A nanobody against an anti-sigma factor antagonist

The starting design is a 117-residue nanobody that sits on a largely helical face of an anti-sigma factor antagonist from Streptosporangiaceae. All structures and outcomes here come from computation, not experiment.

Target sequence, possibly one domain of the protein: MDPSSCTHPLWMVCRVTGEVDIATAHALREHLLTALDQPGHRILLDLSAVTFMDASGLDVLVFVKRMAVRRGGALRLLAPPAAICRLLTASGLLGHFAMSHELEAPEQTELILPAT

Starting nanobody: QVQLVESGGGLVQSGDSLRLSCTASGRTSGIYFMGWYRQAPGKRRELVADISHSGWTDYADSVKGRFTISRDNTKDTVYLQMNSLKPEDTAVYYCNAEVLPSLTEYWGKGTQVTVSS

Here is the predicted structure of the unmutated complex.
């Protein structure tokens, strides 16, 4: 029995830093799809260090959530900045994403996106 | 508020190809996903393939390598190219669209595909 696995459910924690736009959305998508290949197919996406997101970033979130749910997993957003929450609200998508503001587990992956 | 019309179904022999198309009309500007599901008698409706408005695709394992989904956003039309058809592909094929803001689902009436051995 692995005691370290009992602190949190089977979530892959992914932290994203930088700007999500048309130039970076593909890299984010591929990173998250790779993370989704883990058992359980559950991603906790830490958005606290995202400095910008537009519609191409929303496209990634919607697509990756859809893929996670189809595999029996989930996508959960951790600490999305207020600007991202406003973007989700304006597009009618806020209710489609489960959100958290704190996680005590160490992050498992990080993607640092280049500035555009 | 979105209507979906399928075409291209029919009766074919094992190993043949068919191409399905589905055209959306109405309030189509918010269409985010379009795709194909199928239902054989006595079975649940299952995903065959879908495609996002950005062109990102997903396929059921049973059709990978044989079926190809594509989309023409200027015509609000989705296509399913079905190659190397097998009797197990026999079903009613339904077009599906998911439309912003709430990703509301719309369904076509379906088109029959029958593959004889």
């Amino acid at each position: 029995m692995d005691p370290s696995s009992c602190t949190h459910p089977l979530w892959m924690v992914c932290r994203v830093t930088g700007e999500v736009d048309i130039a970076t959305a593909h890299a984010l998508r591929e990173h998250l799809l790779t993370a989704l290949d883990q058992p359980g197919h559950r991603i906790l996406l830490d958005l606290s260090a995202v400095t910008f997101m537009d519609a191409s970033g929303l496209d990634v979130l919607v697509f990756v959530k859809r893929m996670a749910v189809r595999r029996g997993g989930a996508l959960r957003l951790l600490a999305p900045p207020a600007a991202i929450c406003r973007l989700l609200t304006a597009s009618g998508l806020l209710g489609h994403f489960a959100m958290s503001h704190e996680l005590e587990a160490p992050e498992q992956t990080e993607l640092i996106l280049p500035a555009t | 508020q979105v209507q979906l019309v399928e075409s291209g179904g029919g009766l074919v022999q094992s190993g043949d190809s068919l191409r399905l198309s589905c055209t959306a009309s109405g309030r189509t500007s918010g269409i985010y996903f379009m795709g194909w599901y199928r239902q054989a008698p006595g079975k649940r409706r299952e995903l065959v393939a879908d495609i996002s408005h950005s062109g990102w695709t997903d396929y059921a394992d049973s059709v990978k390598g044989r079926f190809t989904i594509s989309r023409d956003n200027t015509k609000d039309t989705v296509y399913l190219q079905m190659n190397s058809l097998k009797p197990e592909d026999t079903a009613v094929y339904y077009c599906n669209a998911e439309v912003l803001p709430s990703l509301t689902e719309y369904w076509g009436k379906g088109t029959q595909v029958t593959v004889s051995s």

Numbering is sequential along each chain, with no antibody scheme applied. The binder's D50, D58 and E98 form salt bridges with the target's R66 and R70. Its Y32, F33 and W56 cover the target surface around D59, V62 and F63, while CDR3 reaches the target's L93 and H96. Each round mutates the binder and is compared with the incumbent, the best design so far.

1. H53Y+S54G+E105D alters a histidine that grazes the target's D59, a serine hydrogen-bonded to it, and a glutamate with no lasting contact. The variant's predicted engagement with the target fades sharply. No reliable pose emerges. Losing the serine hydroxyl may contribute, but the three effects cannot be separated.

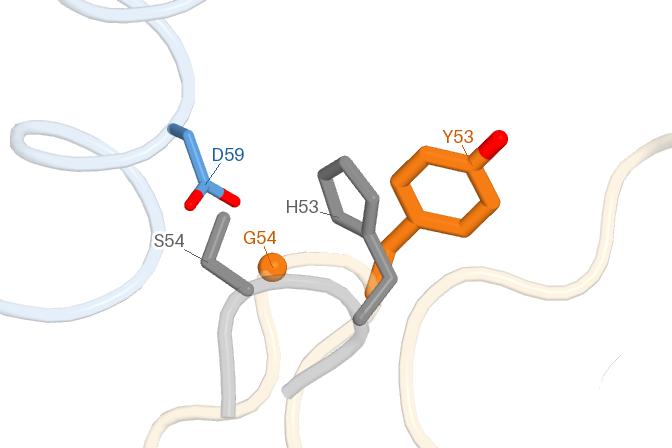
S54G and H53Y near the target's D59, with old side chains in gray, new ones in orange and target residues in blue. Dashes in these pictures mark polar contacts in a single prediction; the text goes by what most predictions agree on, which may be fewer bonds.

2. In Y32K+F33L+D50E, Y32 starts against the target's D59 and V62, F33 against its V62 and R66, and D50 paired with its R66 and R70. Calculations indicate that the set strongly disfavors complex formation. The binder cannot be placed with confidence, perhaps because two rings vanish just as a bridging carboxylate shifts.

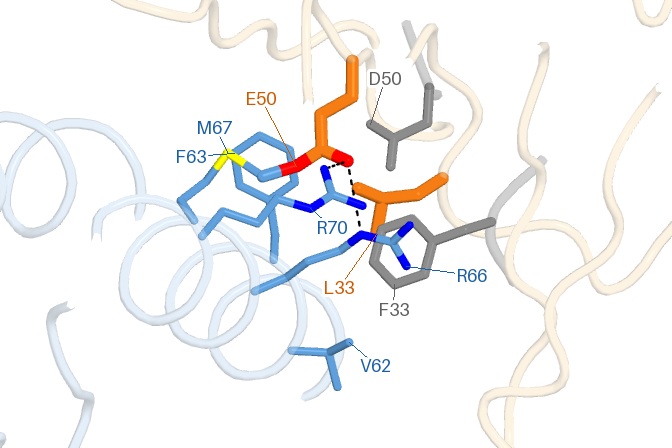
D50E and F33L with the target's V62, F63, R66 and R70.

3. S52W+L100I changes a serine without a stable contact and a leucine resting on the target's L93. With these installed, the binder is predicted to be far inferior. Its pose is unresolved. Tryptophan may be too bulky, or isoleucine's branch near the backbone may fit poorly.

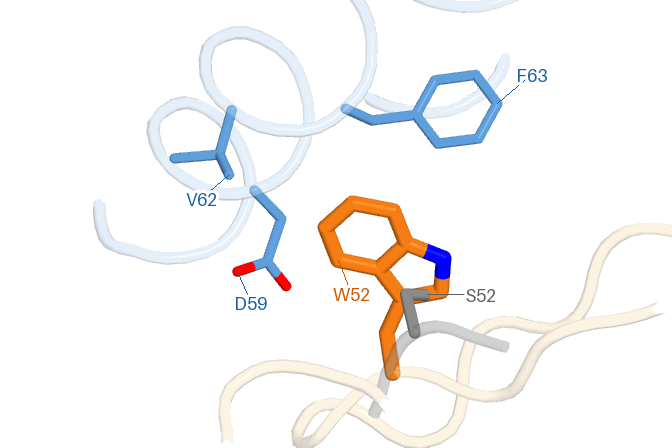
S52W with the target's D59, V62 and F63.

4. F33D+S52R+S102D replaces the ring on the target's V62 and R66, the uncontacted S52, and a serine whose backbone hydrogen-bonds to the target's H96. Modelled engagement falls steeply, leaving no dependable pose. Three new charges around partly nonpolar surface could be costly to strip of water.

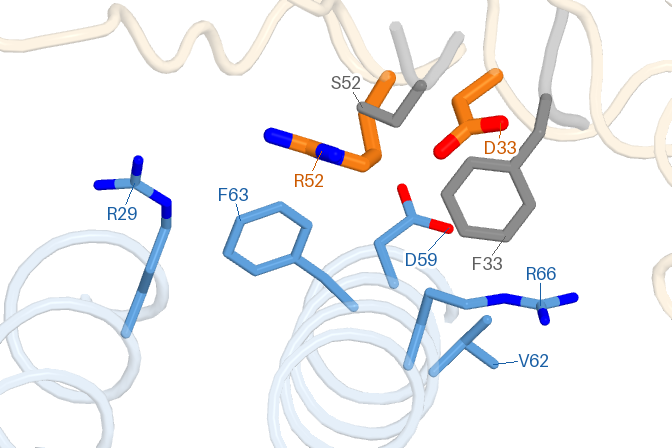
S52R and F33D with the target's D59, V62, F63 and R66.

5. D50T changes the aspartate that bridges the target's R66 and R70. Calculations indicate that it disfavors complex formation. T50 still touches R66, but both salt bridges are gone, suggesting that negative charge matters between these arginines.

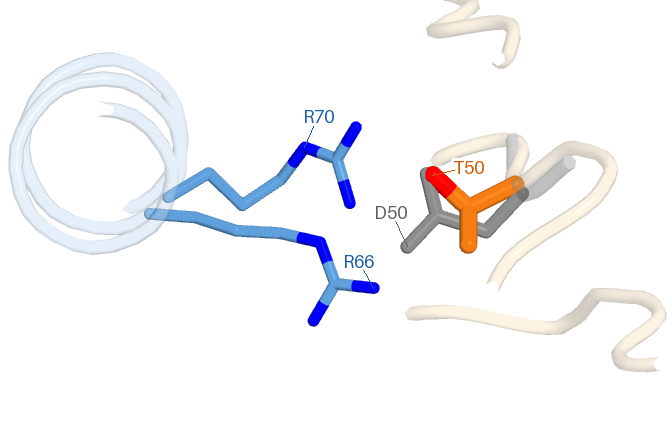
D50T with the target's R66 and R70.

6. E98D+L100M shortens the acid paired with the target's R66 and replaces the leucine on its L93. The binder is expected to prove inferior. D98 keeps the salt bridge, and M100 touches both V62 and L93 of the target. Contacts also appear with the target's R66, R70 and R71, while the binder's S102 loses its backbone bond to the target's H96. That loss may matter, but the contacts give no clear explanation.

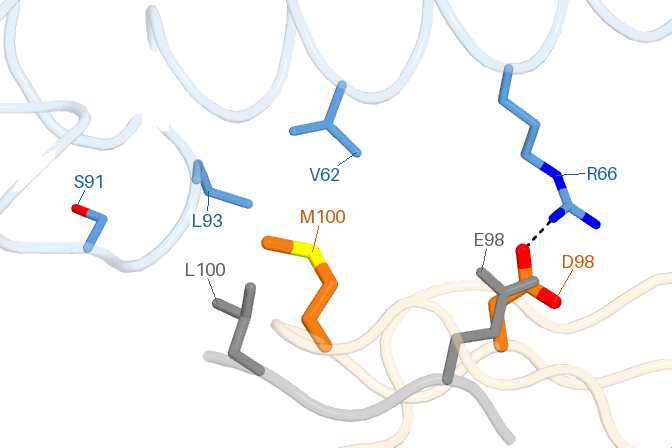
L100M and E98D with the target's V62, R66 and L93.

7. S52R+S102Q lengthens two serines, the first lacking a regular partner and the second bonded through its backbone to the target's H96. Predicted engagement weakens greatly, and no convincing pose is found. Either long side chain could crowd the interface.

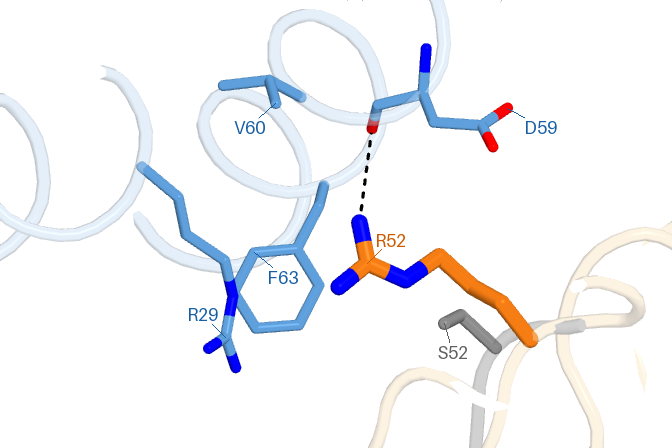
S52R with the target's R29, D59, V60 and F63.

8. S52T adds only a methyl group to that first serine, which has no persistent target contact. Calculations indicate that it strongly disfavors complex formation. The pose becomes uncertain, and the contacts do not explain so large an effect.

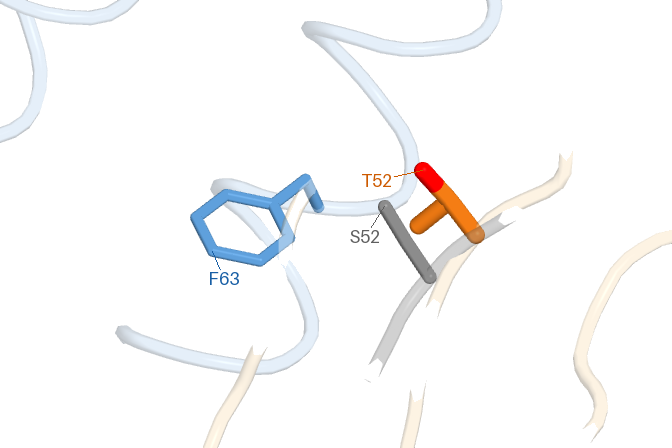
S52T with the target's F63.

9. F33L exchanges the ring lying on the target's V62 and R66 for a branched aliphatic group. The binder is predicted to be much poorer, with no trustworthy pose. Hydrophobicity alone seems insufficient: a flat ring probably covers the valine and the arginine's long side chain better.

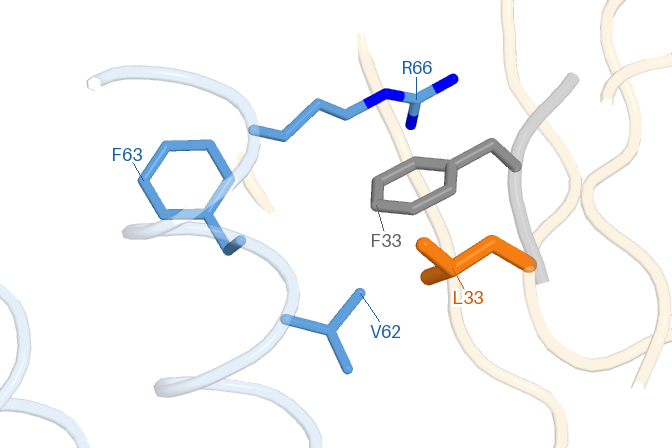
F33L with the target's V62, F63 and R66.

10. P101S replaces a CDR3 proline that only brushes the target's S91, G92 and L93. Computed engagement drops sharply, and the binder finds no settled placement. Proline restricts the backbone, so it may contribute by shaping the loop that carries the neighboring leucines.

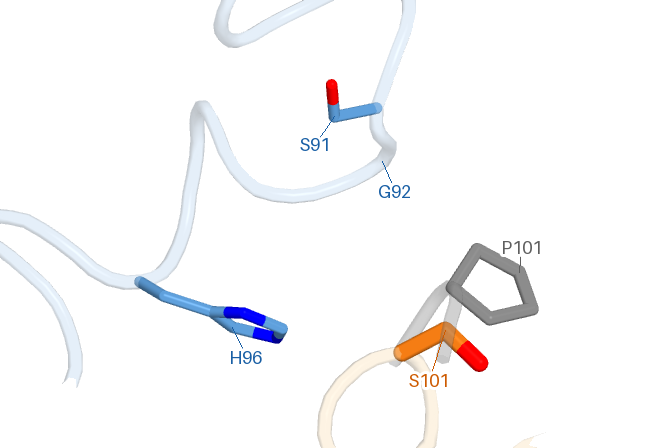
P101S with the target's S91, G92 and H96.

11. T57L+L103N changes a threonine at the fringe of the target's F63 and a leucine nestled against its L93 and H96. Calculations indicate that the pair heavily disfavors complex formation. No firm pose results. A polar amide plausibly suits the nonpolar L93 poorly, although T57L may share responsibility.

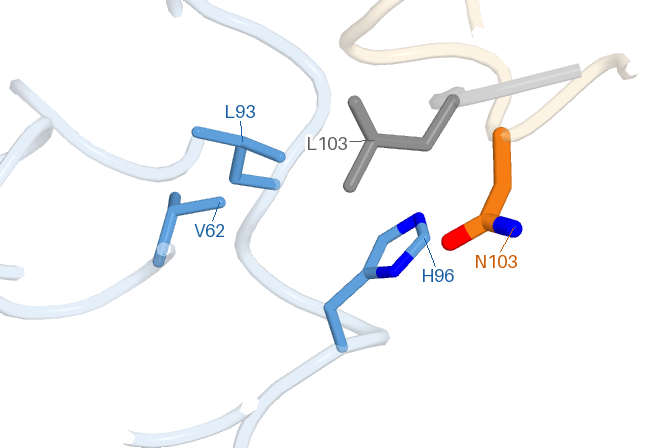
L103N, laid onto the earlier design's pose, with the target's V62, L93 and H96.

12. H53Y+D58E+S102Y alters the histidine skimming the target's D59, the aspartate touching its M67 and paired with its R70, and the serine bonded to its H96. The binder is expected to be far inferior, and its position is undetermined. All three side chains grow, so crowding is possible.

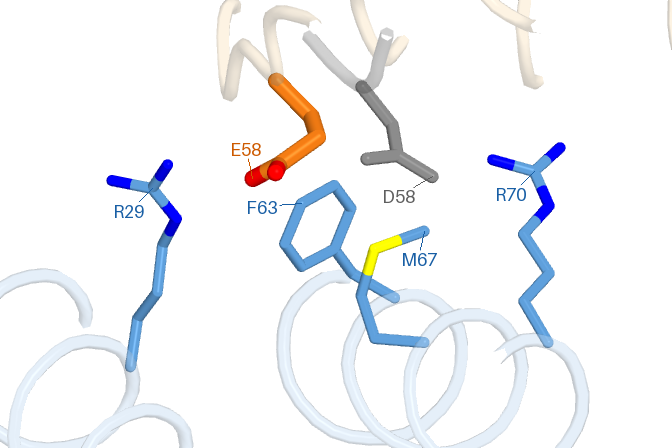
D58E with the target's F63, M67 and R70.

13. Y32F+S52T+S102G changes the tyrosine that touches the target's V62 and hydrogen-bonds to its D59, the uncontacted S52, and the serine bonded to its H96. Predicted engagement intensifies, and this variant becomes the incumbent. F32 gives up the hydrogen bond but keeps its packing, and T52 meets the target's F63. G102 retains the H96 bond and adds a backbone-to-backbone bond with the target's S91, against which the binder's P101 now rests. Glycine may let the loop settle closer, though no mutation can be credited alone. Since S52T fared badly by itself, its effect evidently depends on context.

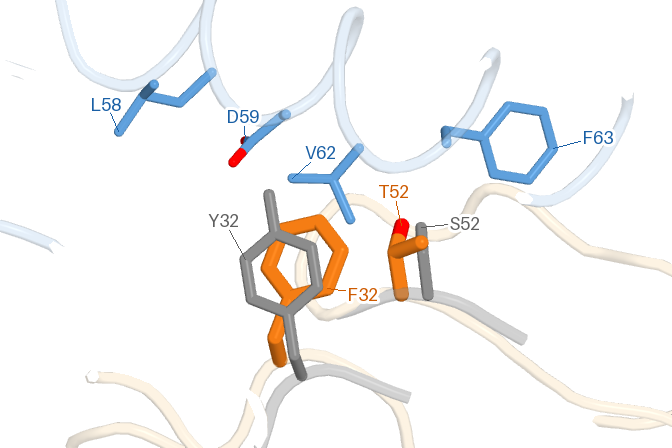
Y32F and S52T with the target's D59, V62 and F63.

14. F32S+L100F+L103V replaces the new incumbent's ring on the target's D59 and V62, along with both leucines on its L93. Calculations indicate that the set strongly disfavors complex formation. No credible pose remains, possibly because two nonpolar contacts shrink while a third must accommodate a ring.

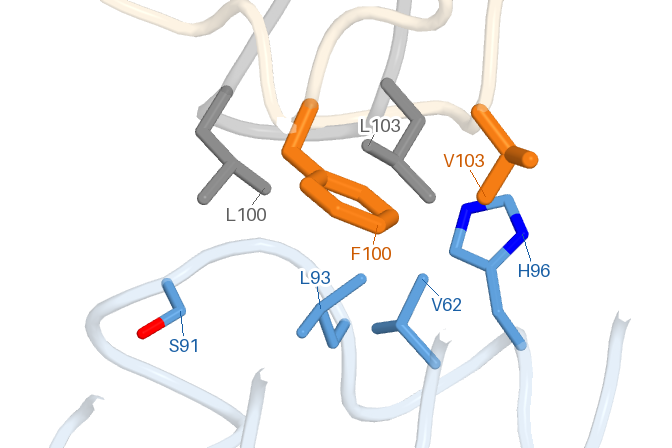
L100F and L103V with the target's V62, L93 and H96.

15. F32L+F33Y changes adjacent rings, one on the target's D59 and V62, the other on its V62 and R66. With both installed, the binder is predicted to be superior, and it takes over as incumbent. L32 keeps only the V62 contact, while Y33 adds the target's F63. The binder's W56 reaches the target's A25, and its H53 loses a hydrogen bond that it had formed with D59. The pair may fit this nonpolar patch better, but their separate contributions are unknown.

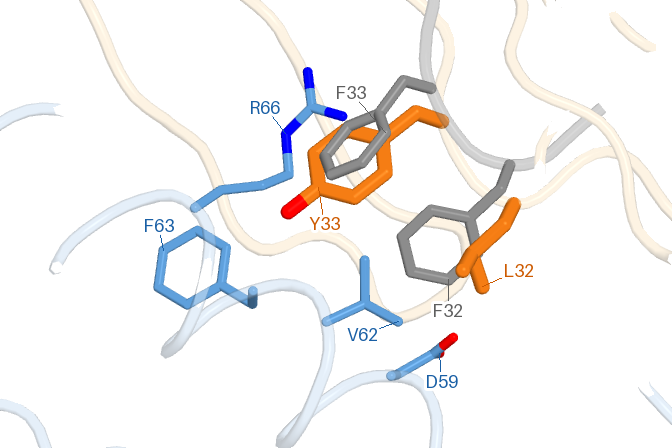
F33Y and F32L with the target's D59, V62, F63 and R66.

16. Y33D substitutes an acid for the ring spanning the target's V62, F63 and R66. Modelled engagement fades markedly. D33 forms a salt bridge with R66, but loses the ring's packing and lies near the target's like-charged D59. Together with F33L, this suggests that the position needs an aromatic surface more than a charge.

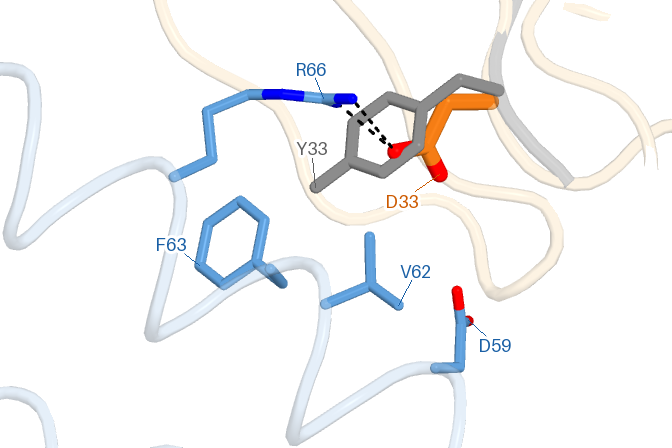
Y33D with the target's D59, V62, F63 and R66.

17. G102S restores serine where the glycine backbone bonds to the target's S91 and H96. Calculations indicate that it strongly disfavors complex formation, leaving the pose in doubt. Glycine probably permits a backbone shape or close approach that suits this incumbent, although the starting design accommodates serine.

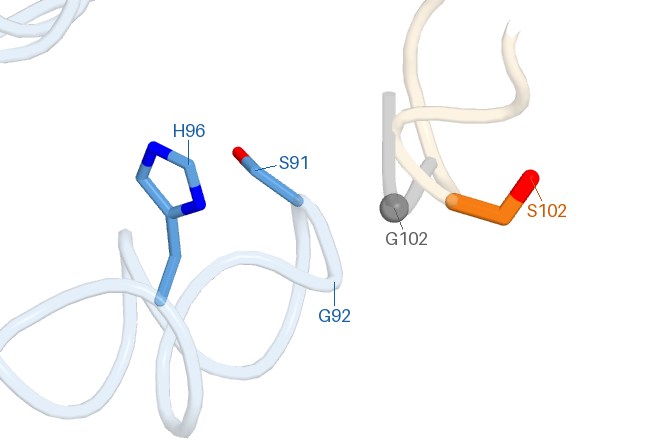
G102S with the target's S91, G92 and H96.

18. S54N replaces a serine that touches and hydrogen-bonds to the target's D59. The binder is expected to prove superior, and it becomes the incumbent. N54 makes only glancing contact, but the binder's H53 now lies against D59 and regains its hydrogen bond. Meanwhile, Y33 loses the target's V62 and F63, and W56 loses its A25. Histidine may be the better partner for D59, though the contacts only partly explain the gain.

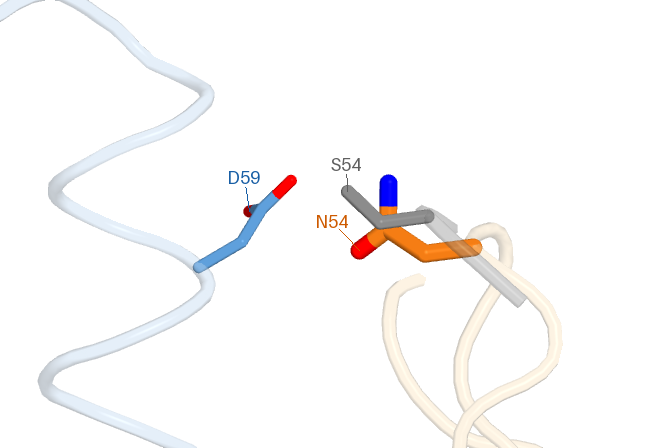
S54N with the target's D59.

19. E98S+G102S changes the glutamate paired with the target's R66 and the glycine bonded to its S91 backbone. Predicted engagement fades. S98 hydrogen-bonds to R66, and the binder's E105 supplies a substitute salt bridge. S102 bonds to the target's H96, and Y33 regains its F63, but both P101 and residue 102 lose their hold on S91. The loss at S91 may outweigh these gains, though G102S is less damaging here than alone in the previous incumbent.

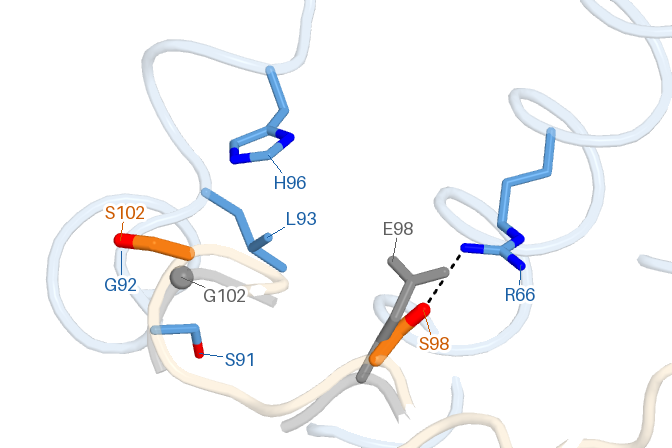
G102S and E98S with the target's R66, S91 and H96.

The best design is the round 18 incumbent, carrying Y32L+F33Y+S52T+S54N+S102G. Its predicted binding is far better than that of the start, and its interface is modelled with confidence.

Final sequence: QVQLVESGGGLVQSGDSLRLSCTASGRTSGILYMGWYRQAPGKRRELVADITHNGWTDYADSVKGRFTISRDNTKDTVYLQMNSLKPEDTAVYYCNAEVLPGLTEYWGKGTQVTVSS

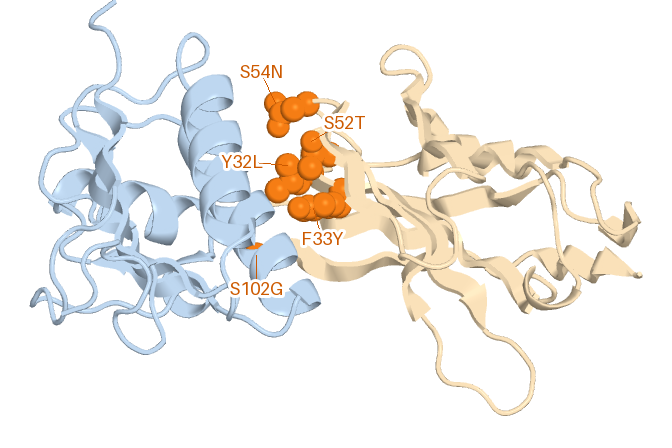
The final complex, with the target in pale blue, the binder in pale orange and the side chains that differ from the start as orange spheres.

Against this target, the predictions favor acids facing R66 and R70, supplied by the binder's D50, D58 and E98, with the clearest evidence for D50. Beside them they favor an aromatic ring at binder position 33 and a nonpolar residue at 32, against the target's V62. The binder's W56, on the target's R29, D59, V60 and F63, and L47, on its R70, persist but are never varied. For the target's D59, the preferred arrangement is a hydrogen bond from H53, with asparagine at 54.

In CDR3, the predictions favor leucines at 100 and 103 against the target's L93, with P101 and G102 holding the loop against its S91. They argue against leucine or aspartate at 33, neutralizing D50, and serine at 101 or, in the improved designs, 102. Large residues at 52 also fare badly, though only in combinations, and even threonine there succeeds only alongside other mutations.